Q: What surface does this minibinder cover? Its target is a T9SS type A sorting domain-containing protein from Hallella, possibly just one domain of it.

Target: MQLELTADEDGTQRYPINPIHDCDTAYLEVAKAEERPLLAKAEVFLADDSNDKVEEGYIDLAKQSLFKLGVALRASEGRTYEGHVRMWSEDMATKERTQVQGIDDEVIVSSSYDVPLFSYWLRKDNLPWADGHTYRIIVMGQWEGVDVELGHADEPSYCLKREGDLVTLFRGTPTQIEGVQAFGVRREGCRLVVSGSGTRTVRLYNANGQLVRQISTRGEQAVVSLRGMPKGAYLLRLEGKRNGCWRILWDGR

Starting binder, 66 residues: LKDLTDEEREQILEDFQKSVHGPGSEIFDRLMKKYIGDKKIIKAKQQFNRDYVRQYRQLRKLLYGE

A model of the two together, with the target as the first chain:
Amino acid sequence: MQLELTADEDGTQRYPINPIHDCDTAYLEVAKAEERPLLAKAEVFLADDSNDKVEEGYIDLAKQSLFKLGVALRASEGRTYEGHVRMWSEDMATKERTQVQGIDDEVIVSSSYDVPLFSYWLRKDNLPWADGHTYRIIVMGQWEGVDVELGHADEPSYCLKREGDLVTLFRGTPTQIEGVQAFGVRREGCRLVVSGSGTRTVRLYNANGQLVRQISTRGEQAVVSLRGMPKGAYLLRLEGKRNGCWRILWDGR
Amino acid sequence: LKDLTDEEREQILEDFQKSVHGPGSEIFDRLMKKYIGDKKIIKAKQQFNRDYVRQYRQLRKLLYGE
């Protein structure tokens, strides 16, 4: 069975849970993606102890004892999203995911106004984030029975970093894909190395869904260069005897 | 409810959602701020959210004749 991810057209996509092979299972679940994006907005933010968005993008726990992590949701024009939303923080070093407590709710999201969700109150002694670590913030929901990351593929991920009493939330990609060695993708500088065997086609799409690279191979590796490409989110698709799909966050370097 | 436009129906739904996310949410937020980690308060907030979703669906059915 060839597993084409029609979810690519919607700009949403489920991340692999197991970097080696969970992609095969996830890809079967997303084959029926809708034509339009689920959300026009999925903005992660910090909220202070008055529930106001912190525009500076950081909380200094030496000065402010309580804060929350939040997400503002709005459905695409002409849509309503209904489903169960959860938020995770993924340690970029260990790949362990921890659920952000308090964002675990059934929601209804319309196209005409923002719907905010908030974590429980956070303070220095209950943070789930280790000092010196960076986390990718993942907002997950259900769409037509399939678990998907909410948001648009053309936007950089939200990242959170803890440095002592400083908690910083920012947009960007401090990391590329860390490779799945047995059947996966790894980064070597500006190159994505797709390992595997047999006849297969590797395609790379930009955030607008346009094909920007394509390689067909029969060898053990296929190499896709990111050299000279604009920073941003990309989708890497593998088609052949086995199928795979990965979100690539390219920092331009 | 045949005499409402879709724009008026959506405004009514928005007003309902804003009323729930305002005063009701603030009460639970204050309780959770004072009693961080209290399981009874957390469960009550979760039940409040489920009730809100049910009520929203009922209101939408009424407004659209579904």

A: It lays two helices across a patch of strands and loops, where the target presents acidic residues such as Glu82, Asp105 and Glu106, the basic Lys68, and nonpolar or aromatic residues such as Ile108, Tyr113, Tyr120 and Trp121. All structures and effects on binding here are computed, not measured.

Q: Imagine the starting binder with Asp29Glu and Asn49Tyr. How does its affinity compare?

A: It is predicted to be lower. Asp29, in the binder's first helix, forms a salt bridge with target Lys68 and hydrogen bonds to Asn51 and Trp121. Asn49, in the second helix, hydrogen bonds to target Asp105. Larger side chains may disturb these pairings, but the variant cannot be placed reliably, and neither substitution can be blamed alone. The start remains the baseline.

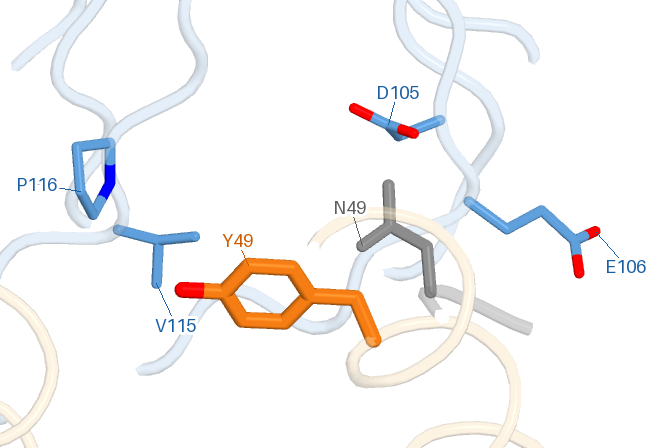
Asn49Tyr, with the old side chain gray, the new one orange, and target Asp105, Glu106, Val115 and Pro116 blue. Each close-up shows one of several predicted models, with close polar atoms joined by dashes; only those that persist from model to model count as bonds in the text.

Q: Is Ile42Trp good or bad news for binding?

A: Bad news, according to the prediction. Ile42, in the second helix, rests against target Tyr120. The much larger tryptophan may not fit there, though its position is too uncertain to confirm that.

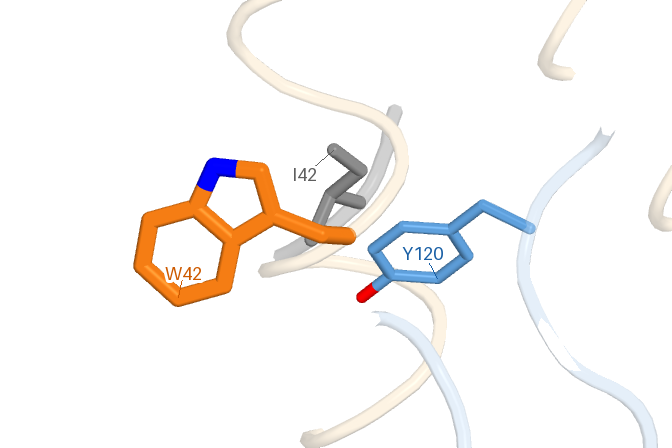
Ile42Trp beside target Tyr120, with the variant overlaid on the earlier pose.

Q: Should I prioritize Asp29Phe when choosing binders to make?

A: No, predicted binding falls. Phenylalanine has no charge to offer target Lys68 and no polar group for Asn51. That is a plausible cause, although no dependable pose emerges.

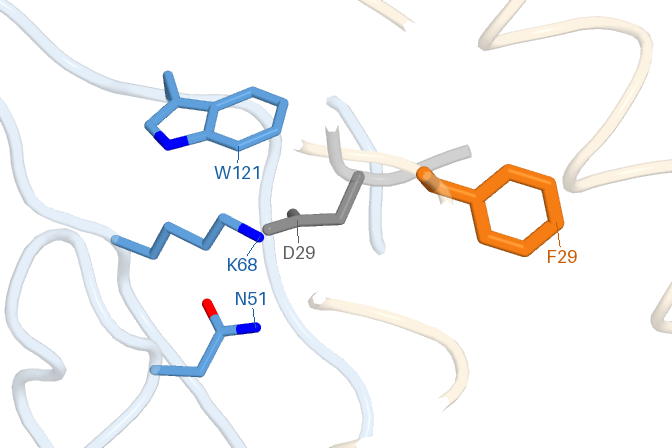
Asp29Phe with target Asn51, Lys68 and Trp121.

Q: Would the Arg57Met variant be a stronger or a weaker candidate?

A: Weaker, as modelled. From the second helix, Arg57 forms salt bridges with target Glu82 and Glu106. The variant's placement is uncertain, but methionine lacks the positive charge that presumably suits this acidic spot.

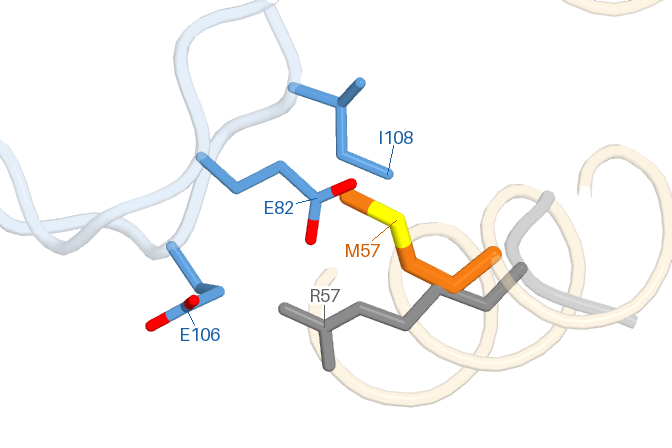
Arg57Met overlaid on the earlier pose, with target Glu82, Glu106 and Ile108.

Q: Suppose only Glu14Leu and Lys33Asp separate a variant from the baseline. What happens to affinity?

A: It is expected to drop. In the first helix, Glu14 lies against target Tyr113, while Lys33 touches target Leu66 and Trp121 and hydrogen bonds to the backbone of Asp49. An aspartate might be repelled by Asp49, but with paired substitutions and no trustworthy pose, the cause stays open.

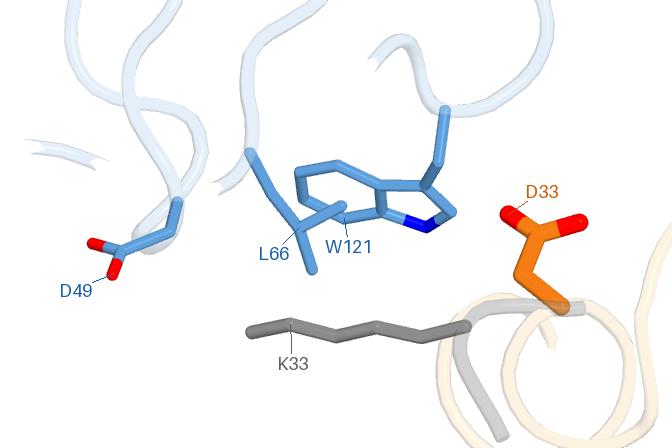
Lys33Asp overlaid on the earlier pose, with target Asp49, Leu66 and Trp121.

Q: What kind of news is Ser25Met together with Met32Leu?

A: Very good news: predicted binding is far better, and this variant becomes the baseline. Both positions are in the first helix. Residue 25 has no consistent target contact before or after, and Leu32 sits against target Tyr120 as the methionine does.

The binder shifts, however. Its Glu10 gains a hydrogen bond to target Ser110 and contact with Ser112, and its Asn49 trades the hydrogen bond to target Asp105 for one to the backbone of Glu106. Methionine favors helices more than serine does, and leucine is less flexible than methionine, so the pair may steady the helix. Their contributions cannot be separated.

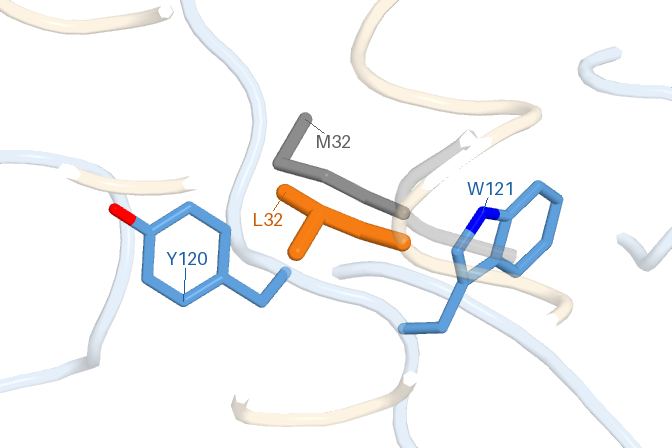
Met32Leu with target Tyr120 and Trp121.

Q: Does adding Glu10His deserve priority?

A: Not particularly; computed binding is about the same, so the baseline stands. Histidine only grazes target Ser110 and Ser112, giving up the glutamate's hydrogen bond, and binder Tyr56 loses its own to target Tyr113. Other first-helix residues may compensate: Glu14 hydrogen bonds to target Ser112, while Gln17 and Lys18 gain contacts with target Tyr113.

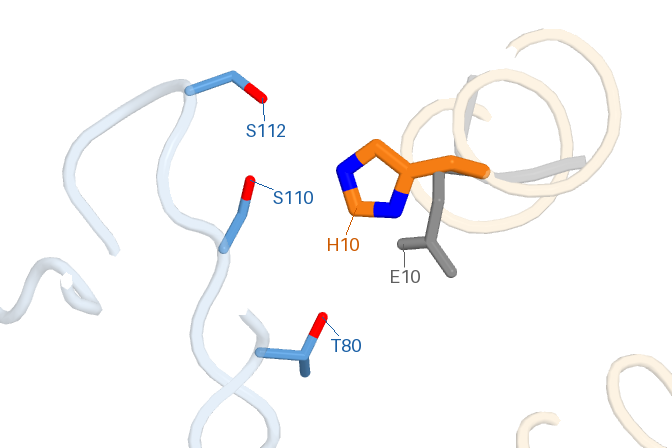
Glu10His with target Thr80, Ser110 and Ser112, the old binder overlaid on the new pose.

Q: Does Arg60Gln make a stronger or a weaker candidate?

A: A far weaker one, by prediction. In the baseline, Arg60 on the second helix hydrogen bonds to target Thr80 and forms a salt bridge with Glu82. The shorter, neutral glutamine holds neither. Binder Arg57 also loses its bridge to target Glu106, and new contacts elsewhere apparently cannot replace the charge pairing.

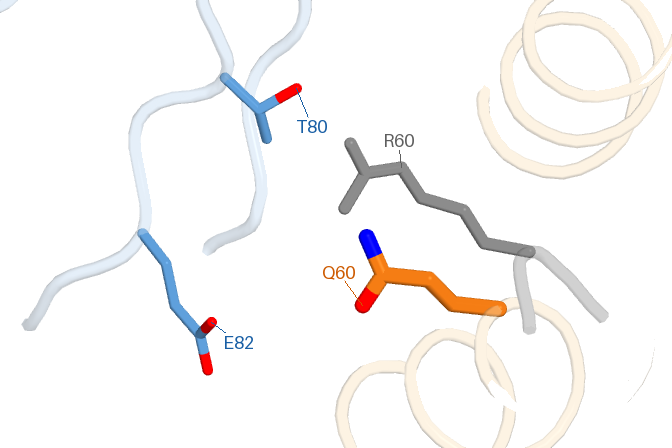
Arg60Gln with target Thr80 and Glu82.

Q: Picture the baseline with Arg60Pro instead. How does affinity compare?

A: It is predicted to be much lower, and the binding pose is unresolved. Proline cannot reproduce arginine's bonds to target Thr80 and Glu82, and it may also distort the helix. Since glutamine fares badly too, losing the long, charged side chain is the likely common cause.

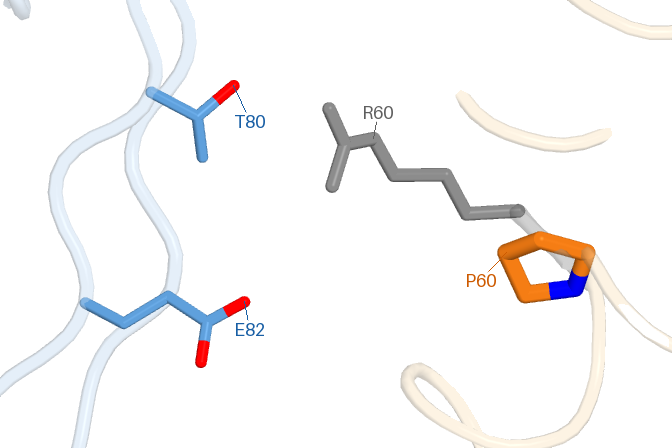
Arg60Pro with target Thr80 and Glu82.

Q: Is Asp29Met good news or bad?

A: Very bad news for modelled binding. Here Asp29 pairs with target Lys68 and both hydrogen bonds to and leans on Trp121. The variant has no reliable placement, but methionine's flexibility seems a poor substitute for a carboxylate.

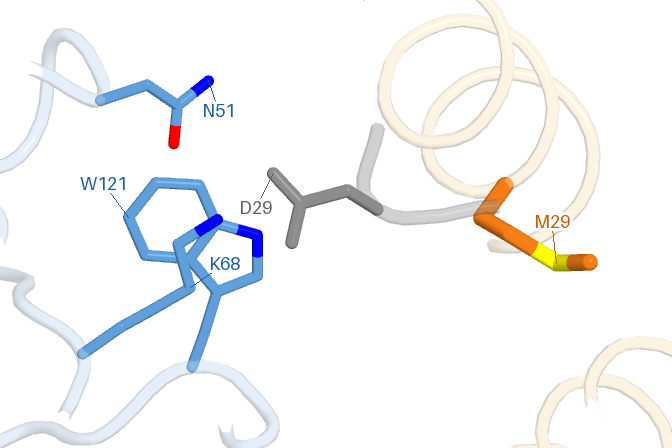
Asp29Met overlaid on the earlier pose, with target Asn51, Lys68 and Trp121.

Q: Should I prioritize Gln17Phe?

A: Yes, predicted binding rises, and the substitution joins the baseline. Gln17, in the first helix, rests on target Tyr113. Phenylalanine keeps that contact and reaches Val115 as well. Its ring probably suits this aromatic and nonpolar patch better than an amide does. The gain comes even though binder Glu10 lets go of target Ser110 and Ser112.

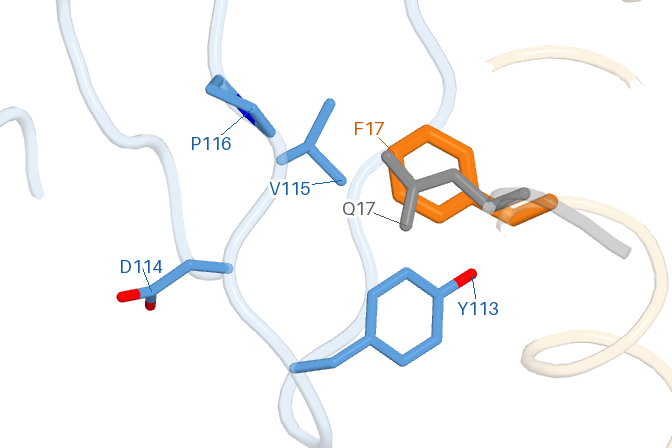
Gln17Phe with target Tyr113, Asp114, Val115 and Pro116.

Q: Would Tyr56Phe make that design stronger or weaker?

A: Stronger, the prediction suggests, so it too is carried forward. Either ring at this second-helix position lies against target Ile108, so the contacts do not explain the gain. One possibility is that dropping the hydroxyl spares the cost of partly burying a polar group.

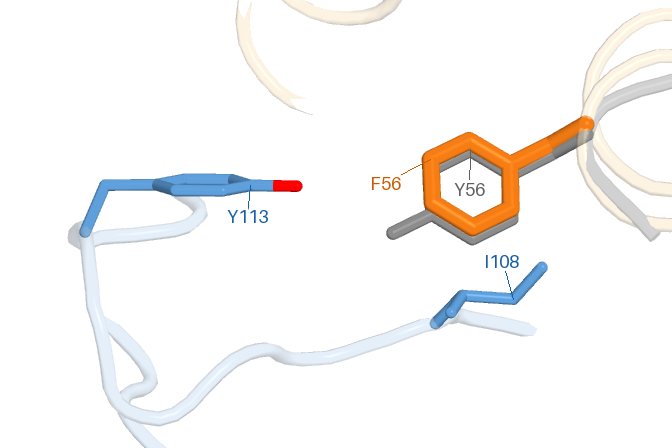
Tyr56Phe with target Ile108 and Tyr113.

Q: Imagine Asp29Met on this updated baseline. Where does its affinity stand?

A: Far lower, as computed. Asp29 ties together target Asn51, Lys68 and Trp121, whereas methionine finds no lasting partner and the binder takes a different pose. This suggests that the aspartate helps fix the binder's orientation.

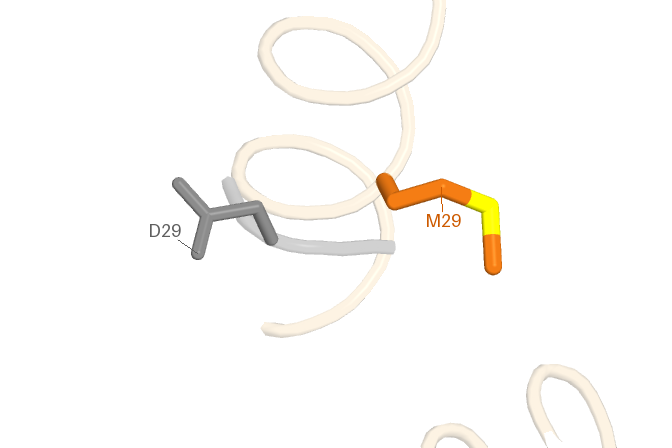
Asp29Met, with the old binder overlaid on the new pose and no target residue drawn.

Q: Is Val53Glu welcome or unwelcome news?

A: Unwelcome: predicted binding is far worse. Val53, in the second helix, nestles against target Glu106 and Ile108. Glutamate keeps only the Glu106 contact, likely setting negative charges side by side. Binder Leu32 and Asn49 also lose their contacts, and gains elsewhere, including a salt bridge from binder Lys33 to target Asp49, do not make up the difference.

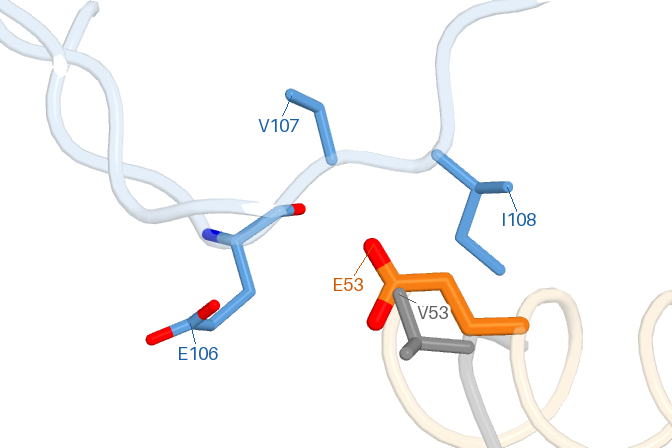
Val53Glu with target Glu106, Val107 and Ile108.

Q: Should Lys33His with Lys45Val be a priority?

A: No, binding is expected to fall. Histidine still touches target Leu66 and Trp121 but lacks the lysine's hydrogen bond to the Asp49 backbone. Lys45, in the second helix, only brushes target Gly102, Phe118 and Tyr120, and valine makes no persistent contact. The missing hydrogen bond may matter, but either substitution could be responsible.

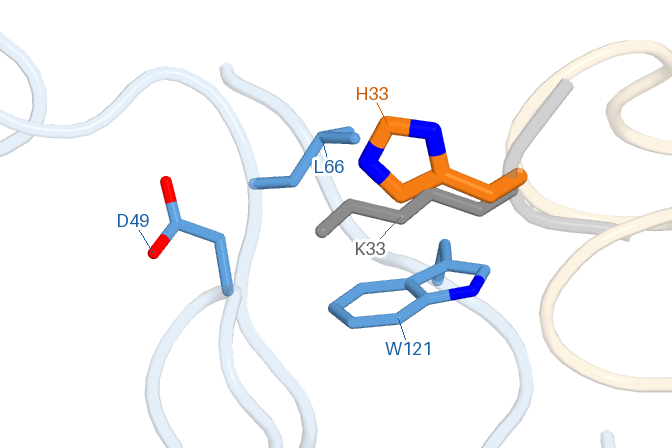
Lys33His with target Asp49, Leu66 and Trp121.

Q: Is the Leu32Gln variant a stronger or a weaker candidate?

A: Neither; it is predicted to be about equivalent, and the baseline keeps leucine. Glutamine preserves the contact with target Tyr120, touches Trp121 and hydrogen bonds to its backbone. Binder Lys45 and Gln46 gain polar contacts, while binder Asn49 and Arg57 lose theirs with target Glu106. These changes may simply cancel.

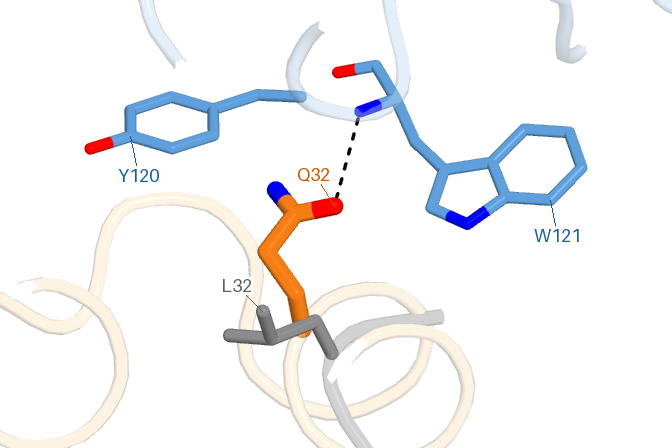
Leu32Gln with target Tyr120 and Trp121.

Q: How does affinity compare if the baseline carries Asp29Ala and Ile42Leu?

A: Modelled affinity is much lower. Alanine loses the aspartate's links to target Asn51, Lys68 and Trp121, while Leu42 stays against target Tyr120. The binder shifts, and its Leu32 leaves that tyrosine. Other variants make position 29 the likelier cause, though this pair does not isolate it.

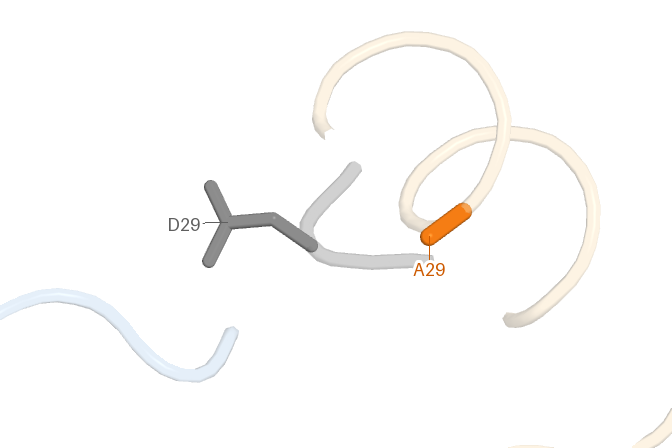
Asp29Ala, with the old binder overlaid on the new pose and no target residue drawn.

Q: Which design comes out best overall?

A: The one combining Gln17Phe, Ser25Met, Met32Leu and Tyr56Phe. It is predicted to bind far better than the start, with a confidently modelled interface.

Its sequence: LKDLTDEEREQILEDFFKSVHGPGMEIFDRLLKKYIGDKKIIKAKQQFNRDYVRQFRQLRKLLYGE

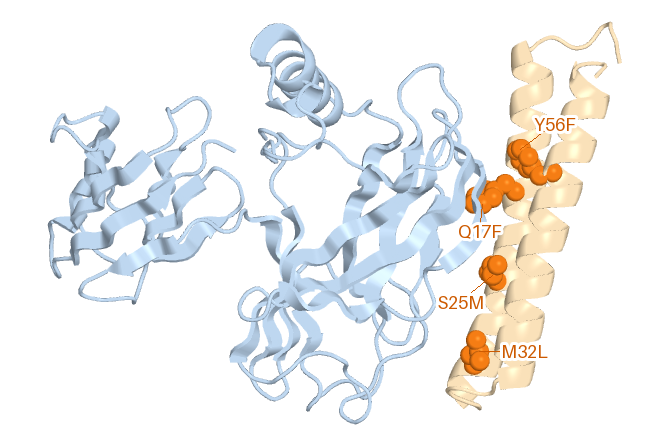
The whole complex, with the target pale blue, the binder pale orange and the side chains that differ from the start as orange spheres.

Q: What does this target want from a binder?

A: The predictions favor well-placed charges alongside nonpolar packing. On the binder, that means aspartate at 29 for target Asn51, Lys68 and Trp121, and arginines at 57 and 60 for the acidic patch around target Glu82 and Glu106. They favor phenylalanine at 17 against target Tyr113 and Val115, and valine at 53 and phenylalanine at 56 against target Ile108.

Binder Met25 and Leu32 are favored as a pair, and Lys33 and Ile42 look worth keeping. There is some latitude at 10, which accepts histidine, and at 32, which accepts glutamine. The predictions argue against replacing Asp29, removing the charge at 57 or 60, placing an acid at 53, or putting something as bulky as tryptophan at 42.